Biochemist: The target is ribonuclease H from Bacteria candidate phyla: MTGKAEIYIDGSSRGNPGPGGIGIYIKAGDDEFRISEPIGSVTNNEAEYQALIRALEEAKRLNLDEILIKTDSSLLANQILGNYRIKSRKIVPLYRRVIKLLSNFRYKILLIPREENRIANNLALNASLTSG

The starting nanobody, numbered sequentially, is: QVQLVESVGGLVQPGDSLRLSCAASGPIFYVVEMAWFRQVPGKEREFVSHINLFGNAKYADSVEGRFTISRDSAKRTVYLQMNTLAPEDTAAYYCAADDWGGNKDGSESNFESWGQGTLVTVSS

Computed backbone of the complex, before any changes:
Amino acid sequence: MTGKAEIYIDGSSRGNPGPGGIGIYIKAGDDEFRISEPIGSVTNNEAEYQALIRALEEAKRLNLDEILIKTDSSLLANQILGNYRIKSRKIVPLYRRVIKLLSNFRYKILLIPREENRIANNLALNASLTSG
Amino acid sequence: QVQLVESVGGLVQPGDSLRLSCAASGPIFYVVEMAWFRQVPGKEREFVSHINLFGNAKYADSVEGRFTISRDSAKRTVYLQMNTLAPEDTAAYYCAADDWGGNKDGSESNFESWGQGTLVTVSS
Repeated sequence: MTGKAEIYIDGSSRGNPGPGGIGIYIKAGDDEFRISEPIGSVTNNEAEYQALIRALEEAKRLNLDEILIKTDSSLLANQILGNYRIKSRKIVPLYRRVIKLLSNFRYKILLIPREENRIANNLALNASLTSG
Repeated sequence: QVQLVESVGGLVQPGDSLRLSCAASGPIFYVVEMAWFRQVPGKEREFVSHINLFGNAKYADSVEGRFTISRDSAKRTVYLQMNTLAPEDTAAYYCAADDWGGNKDGSESNFESWGQGTLVTVSS
């Protein structure tokens, strides 16, 4: 095991806020991992942050050390990379959690087209539908 | 491809201060880690300092306490404040950047993008 992985994430909510779900698809060598979890009522951006947090927690559990994080959320990517300021009371603690978790890894964050994120999107959507 | 442009260096006296800057630009880039290296002619390029996306910095032993790295994310610019300069600090100073974050040693192989360098001369 090289400790390297590609991690696709998506957060979905039906409404803003509304019933939400997260989808995570991890490719680590020949291994693949999928996570689909409901997360209650959230805004779209909250769902994206929760997807990233859960993905980083799983990456730590799997002892990964080099991760390529792929998201189709321009807002998430730009906030994490320091291009946008974060002032939301709900997002600031999630952002701080992401920063703490990222310190465990060598990482890169890529903004990808939505059509390249279909597995994570479907996992997130399916999870949001089971919320209600 | 990221382009890095260092400020003009200079000729200074021992004990002086000098501030270098390096601006990152290009068609598309995310600059996650930025660093300064330096090279005395005829010697290998050596690590000076790096700063991660969150502002945490590391320094070579030879400059710690005298040099300070900082960054302005809005301007995509990194700075090197060099205080108490001595003749042994004379070198070409290079800005470097990488779009990967996380723990790095001071190896130059960790950085994909490099400036052309700027000469700092401390008179003897």

Structural biologist: Every structure and outcome here is a prediction, with no measured affinity behind it.

Biochemist: Do the binder mutations F29->Q and V32->L, in CDR1, favour or disfavour predicted binding?

Structural biologist: F29 has no stable contact, while V32 rests on target Y107. The pair is predicted to favour binding and becomes the template. Q29 grazes target L81, I109 and L111, and L32 grazes L81 and Y107. Such light contacts don't explain the gain.

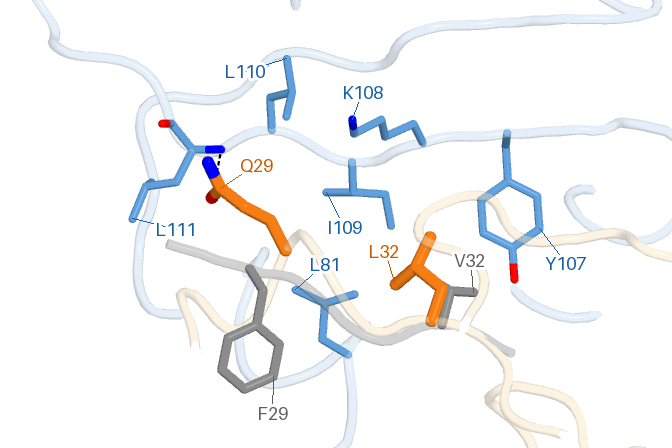
F29->Q and V32->L near target L81 and Y107, the old binder overlaid on the new pose, with old side chains gray, new ones orange and target residues blue. Only one of the repeated predictions is pictured each time, with dashes for its possible hydrogen bonds; the text goes by what most predictions agree on, which may be fewer bonds.

Biochemist: Would a mutant with F54->V in CDR2 and G102->E in CDR3 beat the template?

Structural biologist: F54 lies against target I99, and G102 brushes target F105, R106 and Y107. It would probably fall far short. No reliable pose emerges; lost hydrophobic bulk or crowding at the glycine could be responsible.

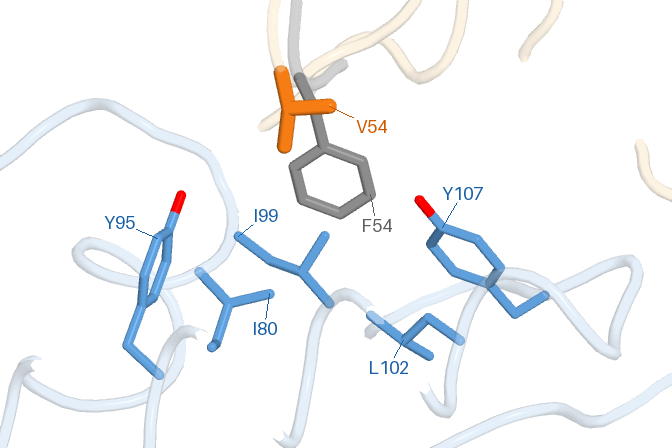
F54->V overlaid on the earlier pose, near target Y95, I99 and L102.

Biochemist: Is D98->G with G102->A, both in CDR3, beneficial, detrimental or neutral?

Structural biologist: D98 forms a salt bridge with target R106, which G102 also skims. Strongly detrimental, by prediction. The mutant has no dependable placement, and either change might disturb the loop's shape.

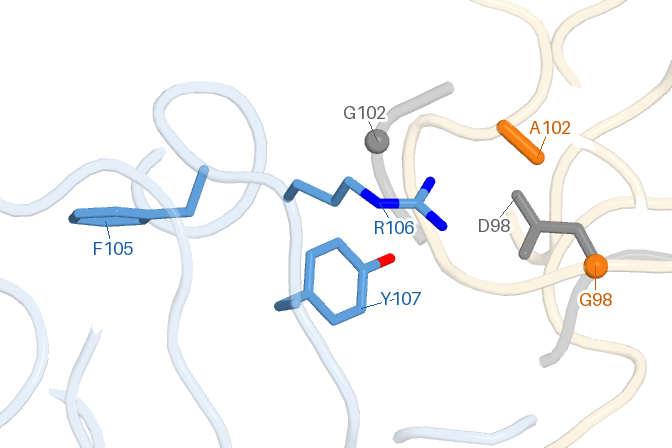
D98->G and G102->A overlaid on the earlier pose, beside target F105, R106 and Y107.

Biochemist: How does D98->S alone affect binding, replacing that same partner of target R106?

Structural biologist: It is predicted to favour binding greatly, and joins the template. S98 has no lasting contact, but binder W100 gains packing with target L68, and binder N103 a hydrogen bond to R106. Serine may let the loop settle better, and the salt bridge appears dispensable.

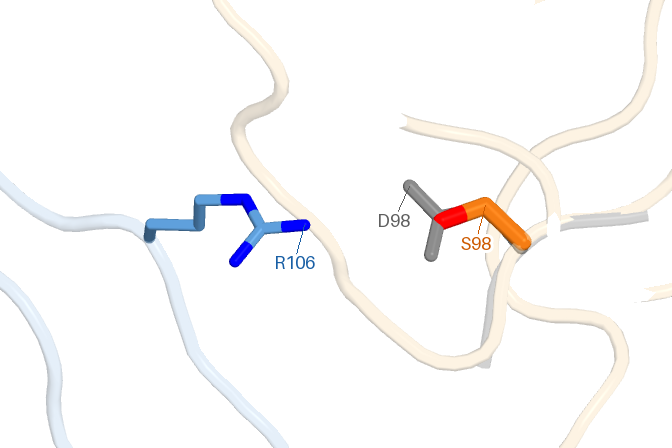
D98->S beside target R106.

Biochemist: G102 still lightly touches target F105, R106 and Y107. Would G102->P outdo the template?

Structural biologist: Probably not; it would be far worse, with no convincing pose. Every mutant replacing this glycine has fared badly, now including a single mutation, suggesting that the loop needs its small size or backbone freedom.

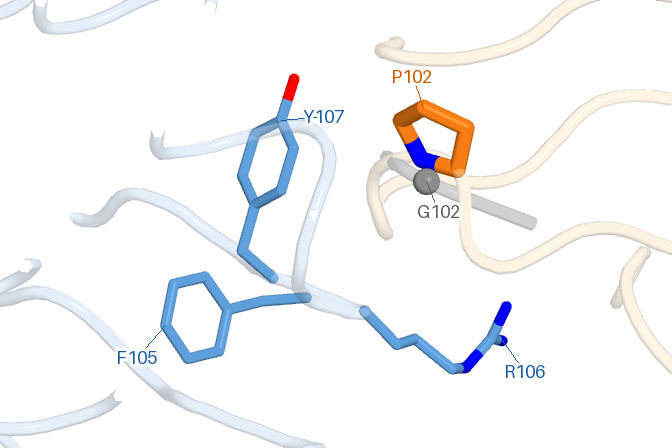
G102->P beside target F105, R106 and Y107.

Biochemist: Which label fits L32->I with W100->L?

Structural biologist: L32 skims target L81, Y107 and K108, while W100 in CDR3 lies across target E66, L68, R106, Y107 and K108. Detrimental, in the prediction. I32 packs against Y107, and L100 keeps those partners except L68. Binder S73 and D99 gain packing with target G82 and K108, respectively. Leucine may cover the strands less fully, but the mutations aren't separated.

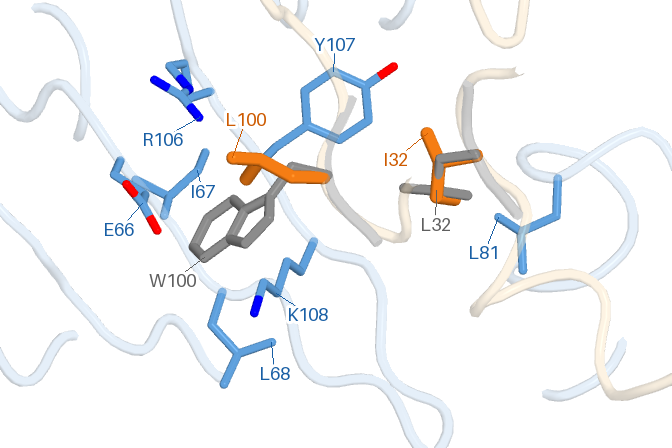
L32->I and W100->L near target E66, L81 and R106 to K108.

Biochemist: Binder S107, in CDR3, has no persistent target contact. Does S107->G help or hinder binding?

Structural biologist: It is expected to do neither, so the template keeps serine. Glycine makes no stable contact either, consistent with a position outside the interface.

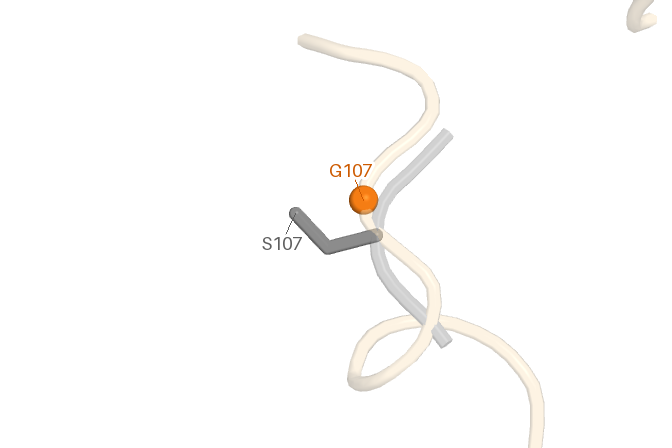
S107->G, with no target residue close enough to draw.

Biochemist: If built, would L53->V in CDR2 with D99->I in CDR3 beat the template?

Structural biologist: L53 sits against target L81, and D99 only grazes target Y107 and K108. Most likely, yes, and both are carried forward. V53 retains L81, and binder I99 packs against K108, perhaps suiting the lysine's hydrocarbon stem. Binder Y30 and L32 now lean on L81 as binder I28 leaves it, and Q29 gains a backbone hydrogen bond to target N83. Neither mutation can take sole credit.

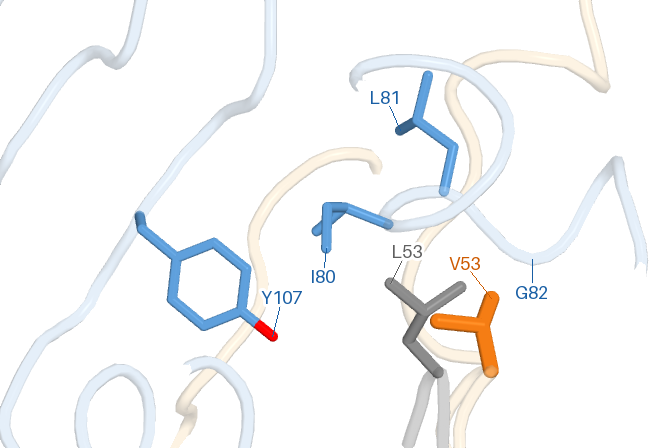
L53->V near target I80, L81, G82 and Y107.

Biochemist: How would you label Y30->M with W100->E?

Structural biologist: Y30 in CDR1 rests on target L81, and W100 covers target E66, R106, Y107 and K108. Strongly detrimental, as modelled. M30 merely brushes target L81 and I109. E100 packs against R106 and K108 and forms a salt bridge with R106, but sits near the negative E66. Binder I99 loses its packing with K108, and N103 its bond to R106. Repulsion and lost aromatic surface plausibly outweigh the bridge.

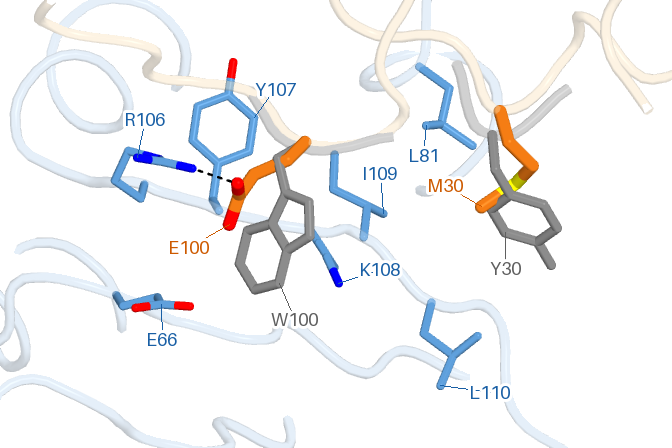
Y30->M and W100->E near target E66, L81, R106 and K108.

Biochemist: Do V31->I and K104->V favour or disfavour binding?

Structural biologist: V31 in CDR1 just reaches target L81, and K104 in CDR3 hydrogen-bonds to the backbone of target S103. They are predicted to disfavour it. I31 remains marginal, while V104 has no stable contact, so the missing bond is a possible cause.

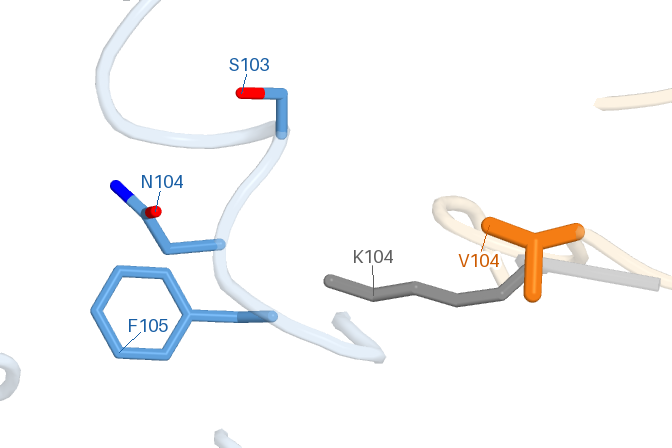
K104->V beside target S103, N104 and F105.

Biochemist: Binder N56 and A57, in CDR2, lack regular target contacts. Would N56->D with A57->T surpass the template?

Structural biologist: Probably not; they'd be about even, and the template stands. Neither new residue engages the target, which may be why the added charge and hydroxyl matter little.

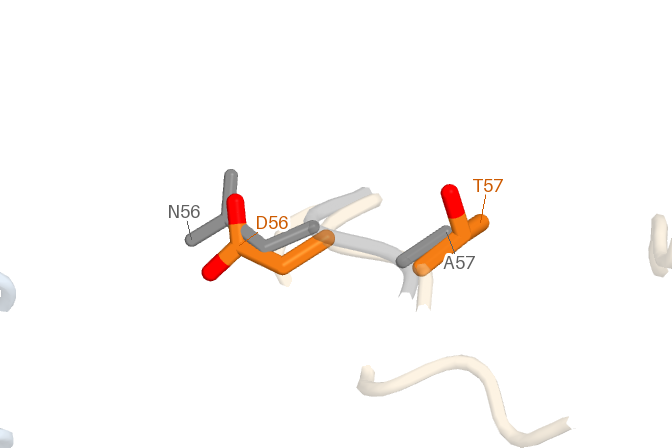
N56->D and A57->T, with no target residue within drawing range.

Biochemist: Is Q29->Y with G101->L beneficial, detrimental or neutral?

Structural biologist: Q29 has its backbone hydrogen bond to target N83, and G101 in CDR3 pairs backbone to backbone with target Y107. The prediction is severely detrimental. No trustworthy pose results. Leucine could obstruct the close approach to that strand, though tyrosine may contribute too.

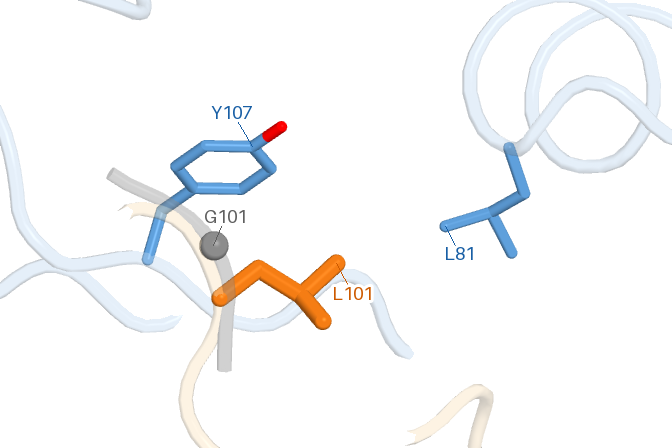
G101->L near target L81 and Y107.

Biochemist: Binder D105, in CDR3, holds no steady contact. Does D105->G favour or disfavour binding?

Structural biologist: Neither, by prediction, so it isn't adopted. G105 also has no target partner, suggesting that this side chain contributes little.

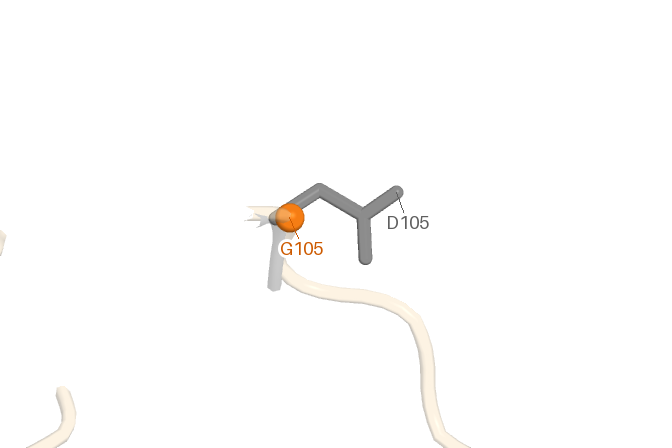
D105->G, with no target residue near enough to show.

Biochemist: Is a mutant with L32->R and K104->T predicted to beat the template?

Structural biologist: L32 nestles against target L81 and Y107, and K104 bonds to the target's S103 backbone. No, it is expected to trail far behind. The pose becomes uncertain. Placing a charge in a hydrophobic patch is likely costly, and threonine may be too short for lysine's bond.

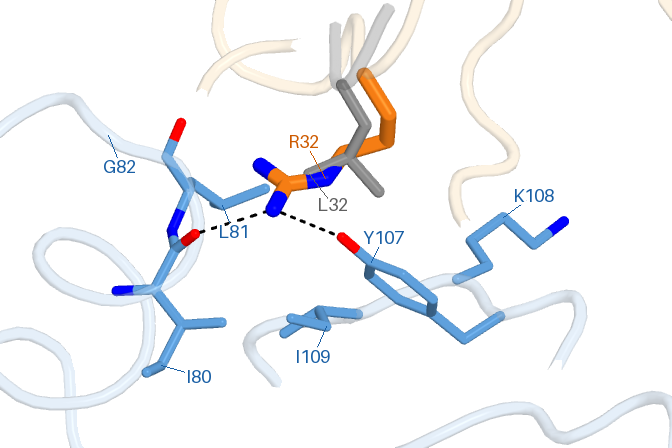
L32->R near target L81, Y107 and I109.

Biochemist: Choose a label for Y30->P with N103->R.

Structural biologist: Y30 leans on target L81, and N103 in CDR3 hydrogen-bonds to target R106. Highly detrimental, as computed. P30 still meets L81, while R103 makes a salt bridge with target D65, a hydrogen bond to the backbone of target N104, and a backbone pairing with target F105. However, binder Q29, F54 and K104 lose their respective contacts with target N83, L102 and S103. The new bonds may come at the expense of the wider fit.

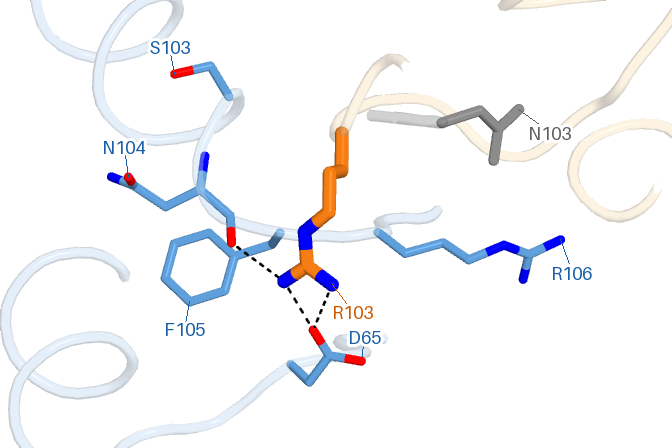
N103->R near target D65, N104, F105 and R106.

Biochemist: What do F54->W and W100->F do for binding?

Structural biologist: F54 sits among target I80, Y95, I99 and L102, and W100 spans target E66 and R106 to K108. They are expected to disfavour it. W54 hydrogen-bonds to Y95 but keeps only the packing with target I99. F100 retains tryptophan's partners, and binder Y30 gains target I109. The larger ring may fit poorly at 54, or the smaller cover less at 100.

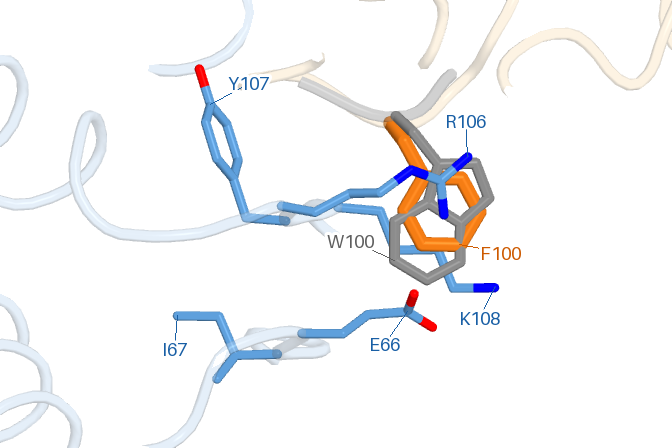
W100->F beside target E66, I67 and R106 to K108.

Biochemist: Which design comes out best?

Structural biologist: The template carrying F29->Q, V32->L, L53->V, D98->S and D99->I. It is predicted to bind far better than the start, with a confidently modelled interface: QVQLVESVGGLVQPGDSLRLSCAASGPIQYVLEMAWFRQVPGKEREFVSHINVFGNAKYADSVEGRFTISRDSAKRTVYLQMNTLAPEDTAAYYCAASIWGGNKDGSESNFESWGQGTLVTVSS

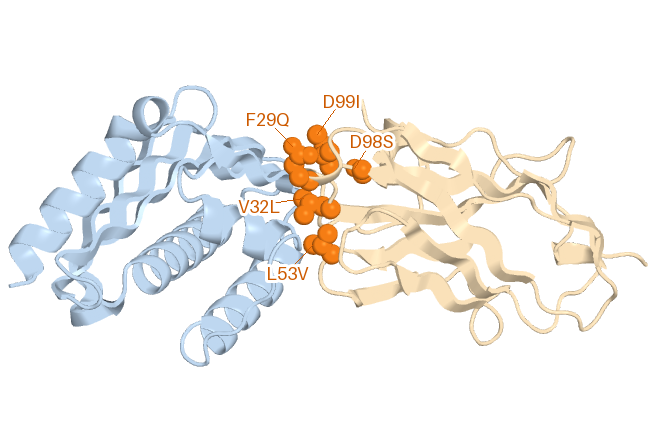
The final complex, with the target pale blue, the binder pale orange and side chains that differ from the start as orange spheres.

Biochemist: What does this target want from a binder?

Structural biologist: The predictions favour hydrophobic cover on its helices and a close fit along its strands. Binder Y30, L32 and V53 gather around target L81, while the phenyl ring of F54 meets target I80, Y95, I99 and L102. In CDR3, they favour nonpolar I99 against target K108, broad aromatic W100 across the strands, glycine at 101 for backbone pairing with target Y107, glycine at 102, and serine over aspartate at 98.

Polar contacts complete the site: binder N103 bonds to target R106, K104 to target S103, and Q29 to target N83, while framework K75 reaches N83 and the L81 backbone.

The predictions argue against replacing either glycine, swapping the aromatics, or putting charge near target L81 or an acid beside target E66, although most of that evidence comes from paired mutations. The changes at noncontacting binder positions 56, 57, 105 and 107 bring no predicted gain.